# Designing a nanobody against a glutaredoxin: a worked tutorial

## The starting design and how it sits

The target is a glutaredoxin from the Cyanobacteriota/Melainabacteria group, a small protein of a family known for thiol redox chemistry through a cysteine-containing active site.

Target sequence: MIELFMLDYCGYCQKVMEYLNIHKIPYKKIDISDKANEEALIRIGGKRQVPFIVDKEHGIEMYESKVIIEYLKTLK

The binder is a nanobody, a single antibody domain whose three variable loops (CDRs) usually do most of the binding.

Starting binder sequence: QVQLQESGGGLVQAGGSLRLSCAASGNVSRIKDMGWYRQAPGKEREFVAGINSGGITFYADSVKGRFTISRDNAKNTVYLQMNSLKPEDTAVYYCAVLLRSRDSGSSVEDYWGQGTQVTVSS

Modelled complex:
């Protein structure tokens, strides 16, 4: 179960979503244009920065689109 | 600091076209992504279109094929060409920019315009 904190117009977020969609990895979008979601992003990750993922199943949290994509490759 | 100025809104008949512009000024060297959102009365603000610094575009499904986003990096200006307008496109349209992160990632240091009204009559 991947939760992705994102903004639609963010190019790096689009790259992560494209990878998730192409490889059929289920995820929940958490759109930080909603103030409550932005606050949760900062509380959980410590930075106002996207993309950010939470993978509760594996106890993983991370920023950075490149790092996130490399992590997602390990799940396949 | 980045300041955004939208223009090009107005009243148009269904089936018509409008072109929105948004010029950025101030500390523009860090602008990475640019985009448009819209908000109709009584509804949540929704994504319309985005474009990254390399020219790759992203669209909401509701506007694909009808709207085209483009940018002029020399002028730090983003445009939204809106064709085949429908009454459902009536909204205040907001321009937004997202700045580069100095940490080799995406920053949520963003700036928003004040909005321009688009009204599509049936």
């Amino acid at each position: 179960m991947i939760e992705l904190f994102m903004l639609d117009y963010c190019g790096y977020c689009q790259k992560v979503m494209e990878y998730l969609n192409i490889h059929k990895i289920p995820y929940k979008k958490i759109d930080i244009s909603d103030k409550a979601n932005e606050e949760a992003l900062i509380r959980i990750g410590g930075k106002r920065q996207v993309p950010f993922i939470v993978d509760k199943e594996h106890g993983i949290e991370m920023y950075e689109s490149k790092v996130i994509i490399e992590y997602l490759k390990t799940l396949k | 600091q980045v300041q955004l100025q939208e223009s090009g809104g107005g009243l148009v008949q269904a089936g018509g076209s409008l072109r929105l512009s948004c010029a950025a000024s101030g500390n523009v060297s860090r602008i990475k992504d640019m985009g448009w959102y819209r908000q109709a009365p009584g509804k949540e603000r929704e994504f319309v279109a985005g474009i990254n610094s390399g020219g790759i575009t992203f669209y909401a499904d509701s506007v694909k094929g009808r709207f085209t986003i483009s940018r002029d990096n020399a002028k730090n200006t983003v445009y939204l060409q809106m064709n085949s307008l429908k009454p459902e496109d009536t909204a205040v349209y907001y321009c937004a920019v997202l700045l580069r992160s100095r940490d080799s990632g995406s920053s949520v240091e963003d700036y928003w315009g004040q909005g321009t009204q688009v009204t599509v009559s049936s």

Residues are numbered sequentially along each chain, not by an antibody scheme. Every structure and every change in binding described here comes from a computational model; none has been observed in an experiment, and whether any of these designs really binds is unknown.

In the starting model, the binder gathers around the target's Tyr9 and Cys10. Asp33 in CDR1 lies against both and its side chain hydrogen-bonds to the backbone of the target's Gly11. Framework residues Tyr37 and Phe47 also rest on Tyr9, while CDR2's Phe58 covers the target's Gly11 and Gln14. From CDR3, Ala96 and Leu98 add contacts to Tyr9. Further along that loop, Val108 sits among the target's Ile32, Arg48, Gln49 and Val50, and Asp110 forms a salt bridge with Arg48.

Each round changes one or two residues of the running best, the strongest predicted design so far.

## The CDR3 tip and its far end

Problem. Gly105 sits at the tip of CDR3, with no side chain to offer. What does the mutation Gly105Leu do?

Solution. It is a better predicted binder than the starting design and becomes the running best. Glycine makes only slight contact with the target's Gln49 and Glu64; Leu105 forms a backbone hydrogen bond to Tyr12. Next door, Ser106 gains hydrogen bonds to Glu64, although Val108 loses its paired backbone bonding with Arg48. Leucine leaves a backbone less flexible than glycine does, which may help the tip settle.

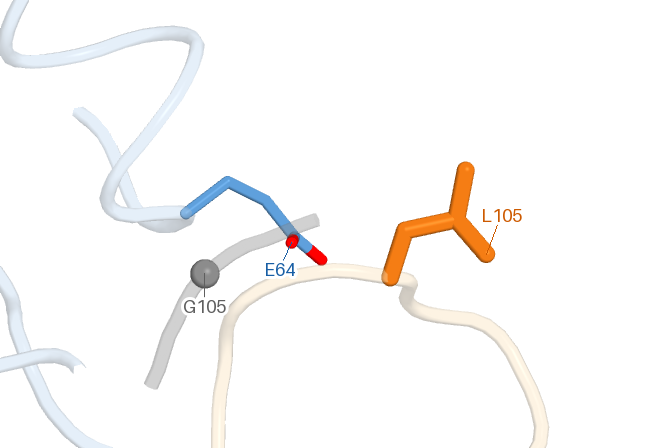
Gly105Leu, with the old side chain in gray, the new one in orange and the target's Glu64 in blue. These views use one predicted model apiece and draw its polar contacts as dashes; the text counts only contacts that most of the models share.

Problem. Asp110 lies near the end of CDR3 and carries a negative charge. How does Asp110Thr, which swaps it for a small, neutral, polar residue, compare with the running best?

Solution. It scores below the running best, which stays as it was. Asp110 touches the target's Leu7 and forms a salt bridge with Arg48. Thr110 rests on Ile32 and Arg48 instead. Threonine has no charge to pair with arginine, and the Leu7 contact goes too, so the likely problem is that both are given up with little in return.

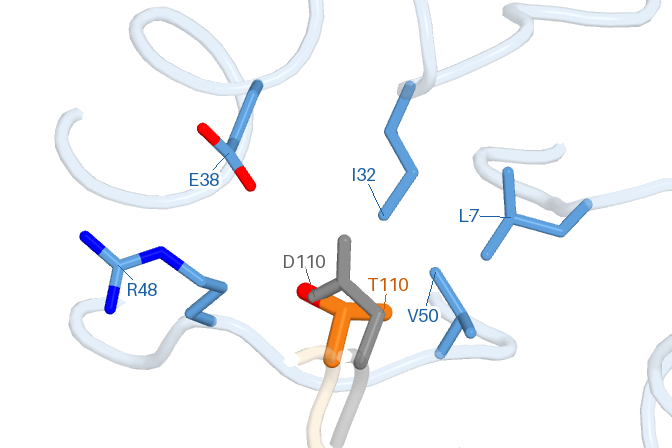
Asp110Thr, with the target's Leu7, Ile32, Glu38, Arg48 and Val50.

Problem. Ser107 is in the second half of CDR3. Ser107Thr keeps the hydroxyl group and adds one methyl. Does so small a mutation matter?

Solution. It is expected to hurt binding badly, and the running best is kept. Ser107 lies on the target's Gln49, and its side chain hydrogen-bonds to the backbone of Glu64. Thr107 has only slight contact with Arg48 and Gln49. The tip suffers as well, with Leu105 losing its backbone bond to Tyr12. Since the hydroxyl is still there, the added bulk is the likelier culprit.

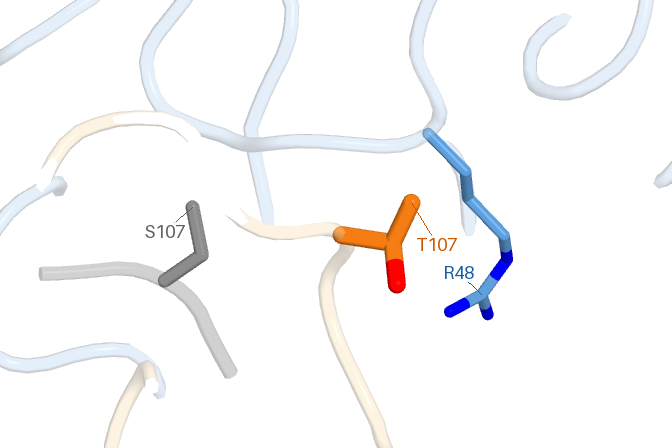
Ser107Thr, with the target's Arg48.

Problem. Back at position 110, Asp110Pro replaces the charged side chain with a compact, rigid ring. Where does it land against the running best?

Solution. Predicted affinity increases by a large margin, and Pro110 joins the running best. The salt bridge to the target's Arg48 disappears, yet Pro110 still touches Leu7, lies against Arg48 and adds a backbone hydrogen bond to it. Asp33 loses its contact with Cys10. Proline's stiffness may hold this end of the loop in a suitable shape, though the contacts alone do not account for so large a gain.

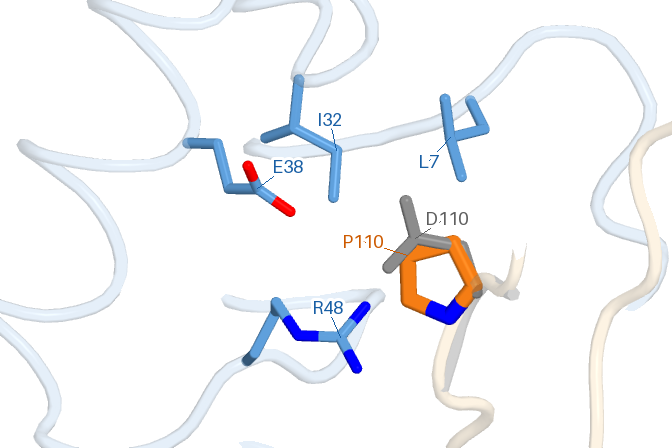
Asp110Pro, with the target's Leu7, Ile32, Glu38 and Arg48.

## CDR3's polar stretch and the residues beneath the loops

Problem. Ser106 follows the tip, and Tyr111 sits just after Pro110. Ser106Val/Tyr111Trp makes the first greasy and the second larger. What happens?

Solution. The pair scores far below the running best, so neither mutation is kept. Ser106 touches the target's Tyr12, Ser65 and Lys66, and bonds to Glu64, Ser65 and Lys66 through its side chain, its backbone or both. Val106 keeps Tyr12 but shifts its backbone pairing from Ser65 to Val50. Trp111 finds no lasting contact, where Tyr111 had only a slight one with Arg48. Valine's side chain cannot hydrogen-bond, a plausible reason for the drop, but the two changes are not separated here.

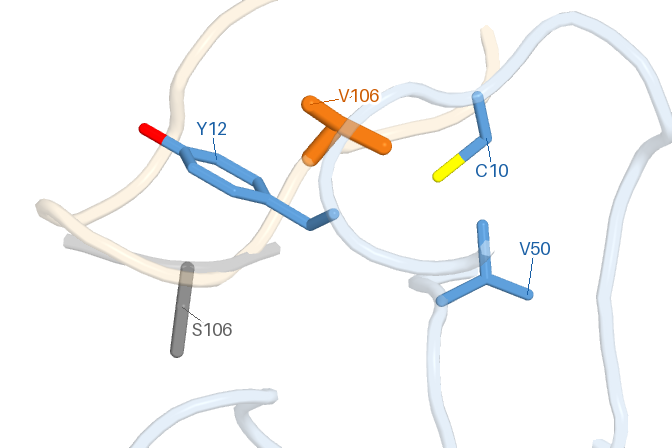
Ser106Val from the paired mutation, with the target's Cys10, Tyr12 and Val50.

Problem. Gly35 closes CDR1 and Val97 lies near the start of CDR3. Gly35Ile/Val97Leu enlarges both. Does the binder accommodate them?

Solution. The model expects a much poorer binder, and the running best is unchanged. Both original residues make only slight contact with the target's Tyr9; Ile35 does no more, and Leu97 has no lasting contact. The losses are in neighboring residues: Asp33 drops its hydrogen bond to the backbone of Gly11, and Tyr37 comes off Tyr9. Extra bulk may be disturbing these neighbors, though which mutation is responsible cannot be told.

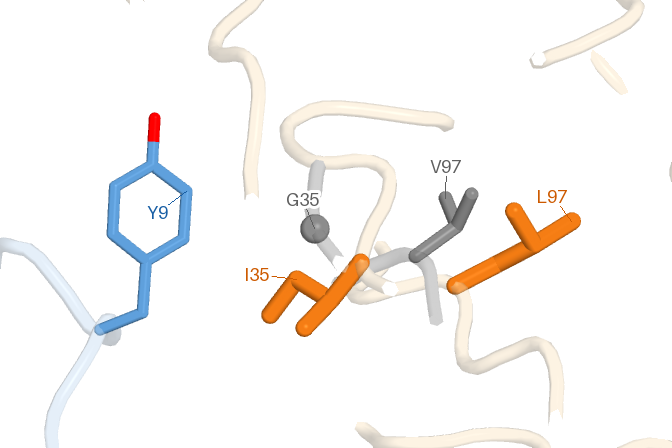
Gly35Ile/Val97Leu, with the target's Tyr9.

Problem. Ser106His puts a larger, still polar ring at position 106. Is that a fair substitute?

Solution. It is a poorer predicted binder, and serine stays. His106 still reaches the target's Tyr12, Ser65 and Lys66, adds contact with Glu64 and keeps its backbone pairing with Ser65. What goes is the set of side-chain hydrogen bonds Ser106 makes to Glu64 and to the backbone of Ser65 and Lys66. More surface contact apparently does not make up for those bonds.

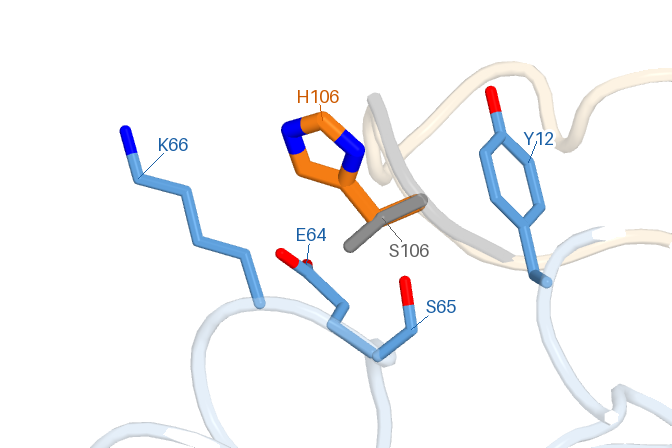
Ser106His, with the target's Tyr12, Glu64, Ser65 and Lys66.

Problem. Leu98 is in the early part of CDR3 and Ser104 is beside the tip. Leu98Ile/Ser104Arg reshapes one greasy side chain and adds a long, positive one. How does the pair fare?

Solution. Predicted affinity decreases sharply, and the running best stands. Leu98 rests on the target's Tyr9 and Cys10, while Ser104 touches and hydrogen-bonds to Glu64. The model cannot place either replacement reliably, so there are no new contacts to read. Arginine's charge is opposite to that of Glu64, but no dependable salt bridge appears. The cause remains open.

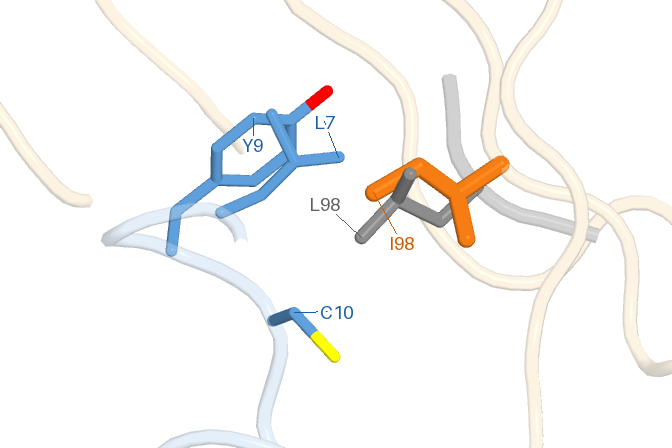
Leu98Ile from the paired mutation, with the target's Leu7, Tyr9 and Cys10.

## The CDR3 tip and its flanks

Problem. Ser101 lies on the rising side of CDR3, and Leu105 is at its tip. Ser101Ala/Leu105Pro removes a hydroxyl from one and stiffens the other. Does the running best improve?

Solution. The pair scores above it and becomes the new running best. Ala101 exchanges a hydrogen bond to the target's Gln49 for simple contact. Pro105 keeps the backbone bond to Tyr12 and adds contact with Glu64. Nearby, Asp103 gains a salt bridge with Lys47 and a hydrogen bond to Gln49, which Glu109 also now bonds. Ser106 gives up its bonds to Glu64. The opposite charges of Asp103 and Lys47 may contribute, but credit cannot be divided between the two mutations.

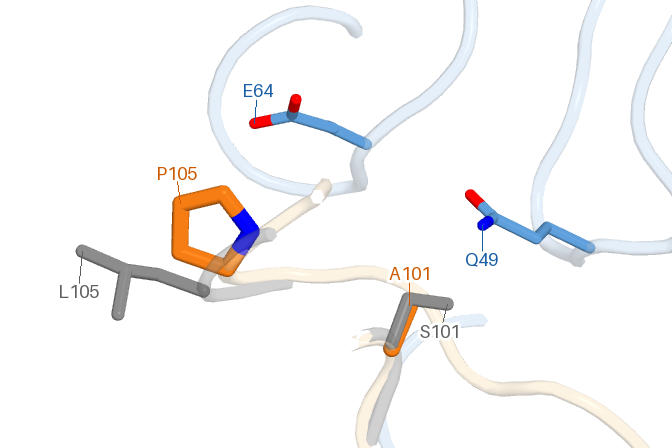
Ser101Ala/Leu105Pro, with the target's Gln49 and Glu64.

Problem. Ala96 opens CDR3 and Ser107 sits in its second half. Ala96Val/Ser107Tyr makes both larger, the second by a whole aromatic ring. What does the model say?

Solution. The combination is expected to hurt greatly, and the running best holds. Ala96 lies on the target's Tyr9; Ser107 touches Gln49 and bonds to the backbone of Glu64. Neither new side chain is placed with any certainty. Added size is a reasonable suspect, but the pairing hides which mutation matters more.

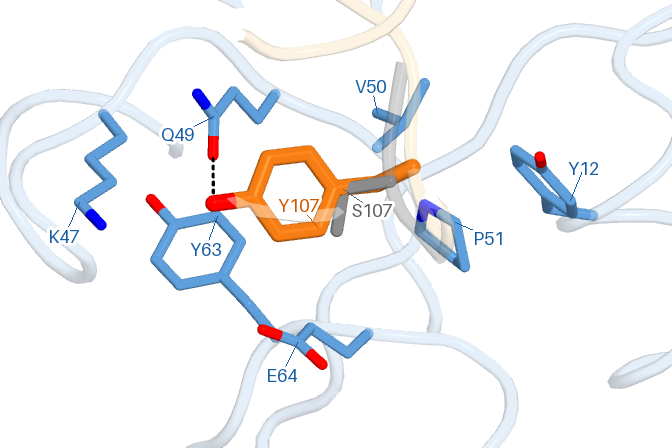
Ser107Tyr from the paired mutation, with the target's Tyr12, Lys47, Gln49, Val50, Pro51, Tyr63 and Glu64.

Problem. Val108 runs alongside the target in CDR3. Proline already occupies positions 105 and 110; what does Val108Pro do?

Solution. It falls far below the running best and is dropped. Val108 rests on the target's Tyr12 and Val50 and pairs with Val50 through the backbone. Pro108 keeps the pairing and Tyr12 but loses the side-chain contact with Val50. Ala101 and Asp103 let go of Gln49, and Ser104 leaves Glu64, even as Ser106 regains bonds to Glu64. Proline's rigid ring may strain the loop here, though the surviving backbone pairing makes that only a partial explanation.

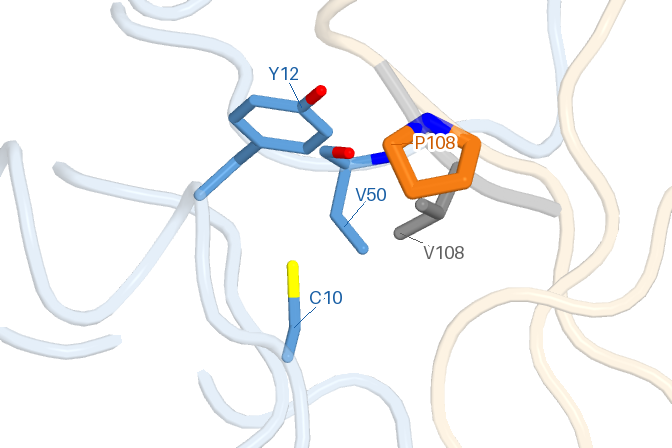
Val108Pro, with the target's Cys10, Tyr12 and Val50.

Problem. Ser107Met offers a long, flexible, greasy side chain at position 107. Does the extra reach pay?

Solution. Predicted affinity decreases by a large amount, so Ser107 remains. Met107 actually touches more of the target: Gln49, Val50, Tyr63 and Glu64. But methionine cannot replace serine's side-chain hydrogen bond to the backbone of Glu64. Ala101 and Asp103 also lose their hold on Gln49, and Ser106 comes off Tyr12. The lost bond and the added bulk both plausibly count against it.

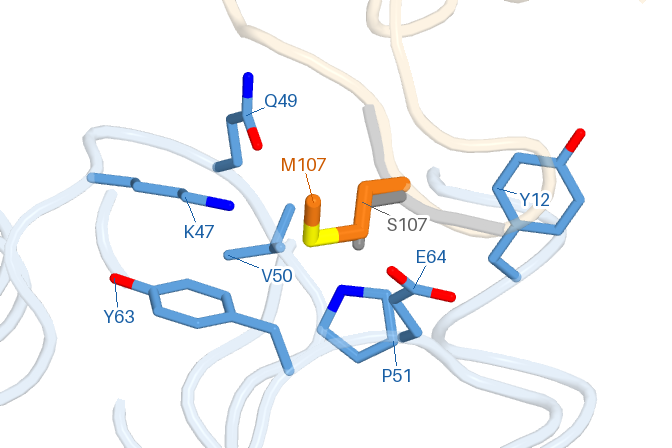
Ser107Met, with the target's Tyr12, Lys47, Gln49, Val50, Pro51, Tyr63 and Glu64.

## CDR1 and the end of CDR3

Problem. Asp33 is the CDR1 residue near the target's Tyr9. Asp33Asn keeps nearly the same size but removes the charge. Is the swap tolerated?

Solution. The mutant is a far poorer predicted binder, and the running best keeps aspartate. Asn33 still lies on Tyr9, but its side chain now hydrogen-bonds to the backbone of Tyr9 instead of Gly11. Phe58 loses Gln14, Ala96 loses Tyr9, and Asp103 loses its bond to Gln49. With size almost unchanged, the missing negative charge is the likeliest root of the difference.

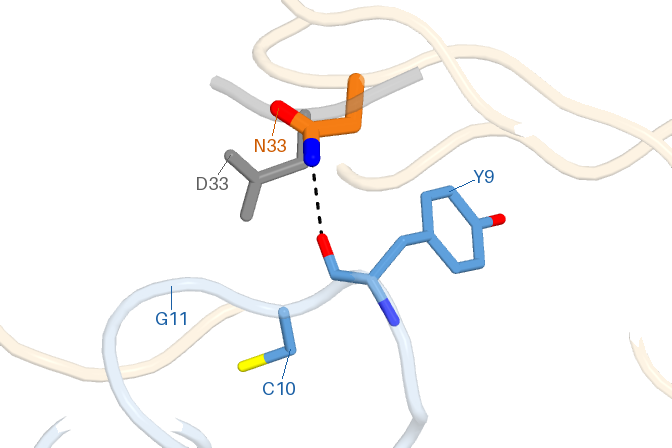
Asp33Asn, with the target's Tyr9, Cys10 and Gly11.

Problem. Tyr111Leu replaces an aromatic side chain with a smaller, greasy one at the end of CDR3. What changes?

Solution. It scores about level with the running best, which is left as it was. Tyr111 has only slight contact with the target's Arg48, and Leu111 has none that lasts. Around it, Pro110 loses its backbone bond to Arg48 and Glu109 its bond to Gln49, while Phe58 gains contact with Tyr9. A side chain that contributes little directly is presumably easy to replace.

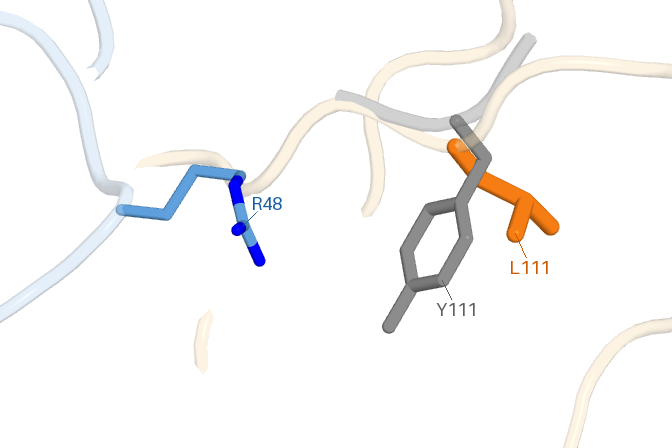
Tyr111Leu, with the target's Arg48.

Problem. Ser107Asp/Val108Leu puts a negative charge at 107 and a slightly longer greasy side chain at 108. Do they work together?

Solution. The pair is predicted to bind far more weakly, and neither is carried forward. Asp107 keeps the bond to the backbone of the target's Glu64 and adds contacts with Gln49, Val50 and Tyr63. Leu108 keeps Tyr12 and the backbone pairing with Val50, but exchanges side-chain contact with Val50 for Cys10. Placing a negative charge beside Glu64 may be costly, although Leu108 could share the blame.

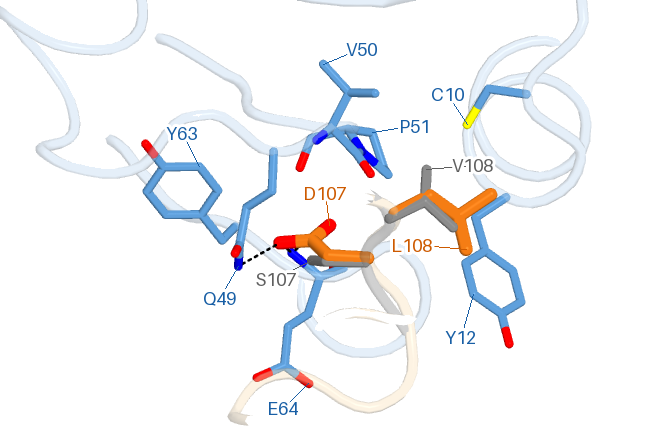
Ser107Asp/Val108Leu, with the target's Cys10, Tyr12, Gln49, Val50, Pro51, Tyr63 and Glu64.

Problem. Lys32 neighbors Asp33 in CDR1. Lys32Val removes its charge and shortens it. How much rides on it?

Solution. Very little: the prediction is about even, and the running best keeps lysine. Lys32 rests on the target's Tyr12, while Val32 has no lasting contact. That contact seems to be worth little in the model.

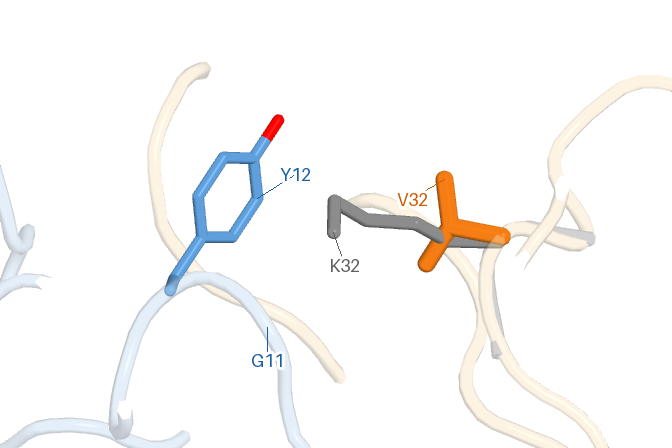
Lys32Val, with the target's Gly11 and Tyr12.

## What this target wants from a binder

The overall best design carries Ser101Ala, Gly105Pro and Asp110Pro relative to the start, and is predicted to bind far better.

Final binder sequence: QVQLQESGGGLVQAGGSLRLSCAASGNVSRIKDMGWYRQAPGKEREFVAGINSGGITFYADSVKGRFTISRDNAKNTVYLQMNSLKPEDTAVYYCAVLLRARDSPSSVEPYWGQGTQVTVSS

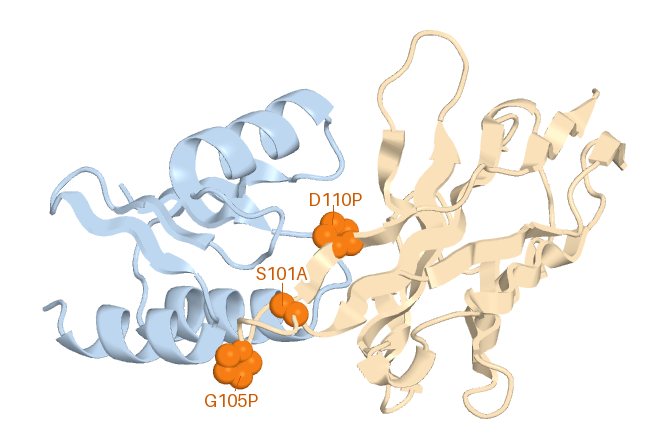
The whole final complex, target pale blue and binder pale orange, with the side chains that differ from the start as orange spheres.

The predictions favor a CDR3 that lies along the target from Tyr12 and Gln49 to Glu64, Ser65 and Lys66, supported by CDR1 at Tyr9 and Gly11.

Position 107 wants a small side chain that can hydrogen-bond: serine outscores threonine and methionine, and tyrosine and aspartate also fail, though each in a pair. Position 106 likewise favors serine over histidine, and probably over valine. At 108, valine is preferred to proline and perhaps to leucine. Asp33 should keep its charge, judging by the one replacement tried.

Proline suits 110, where it beats aspartate, which in turn beats threonine. It also appears to suit 105, although that step came with Ser101Ala. Its failure at 108 shows that rigidity helps only in certain places.

Avoid judging a mutation by contact alone, since larger side chains at 107 touch more and still score worse. Be wary of bulk at 35, 96 and 97, and of changes at 98 and 104, remembering that these were tested only in pairs. Positions 32 and 111 look tolerant, at least to valine and leucine respectively, and so leave room for other design needs.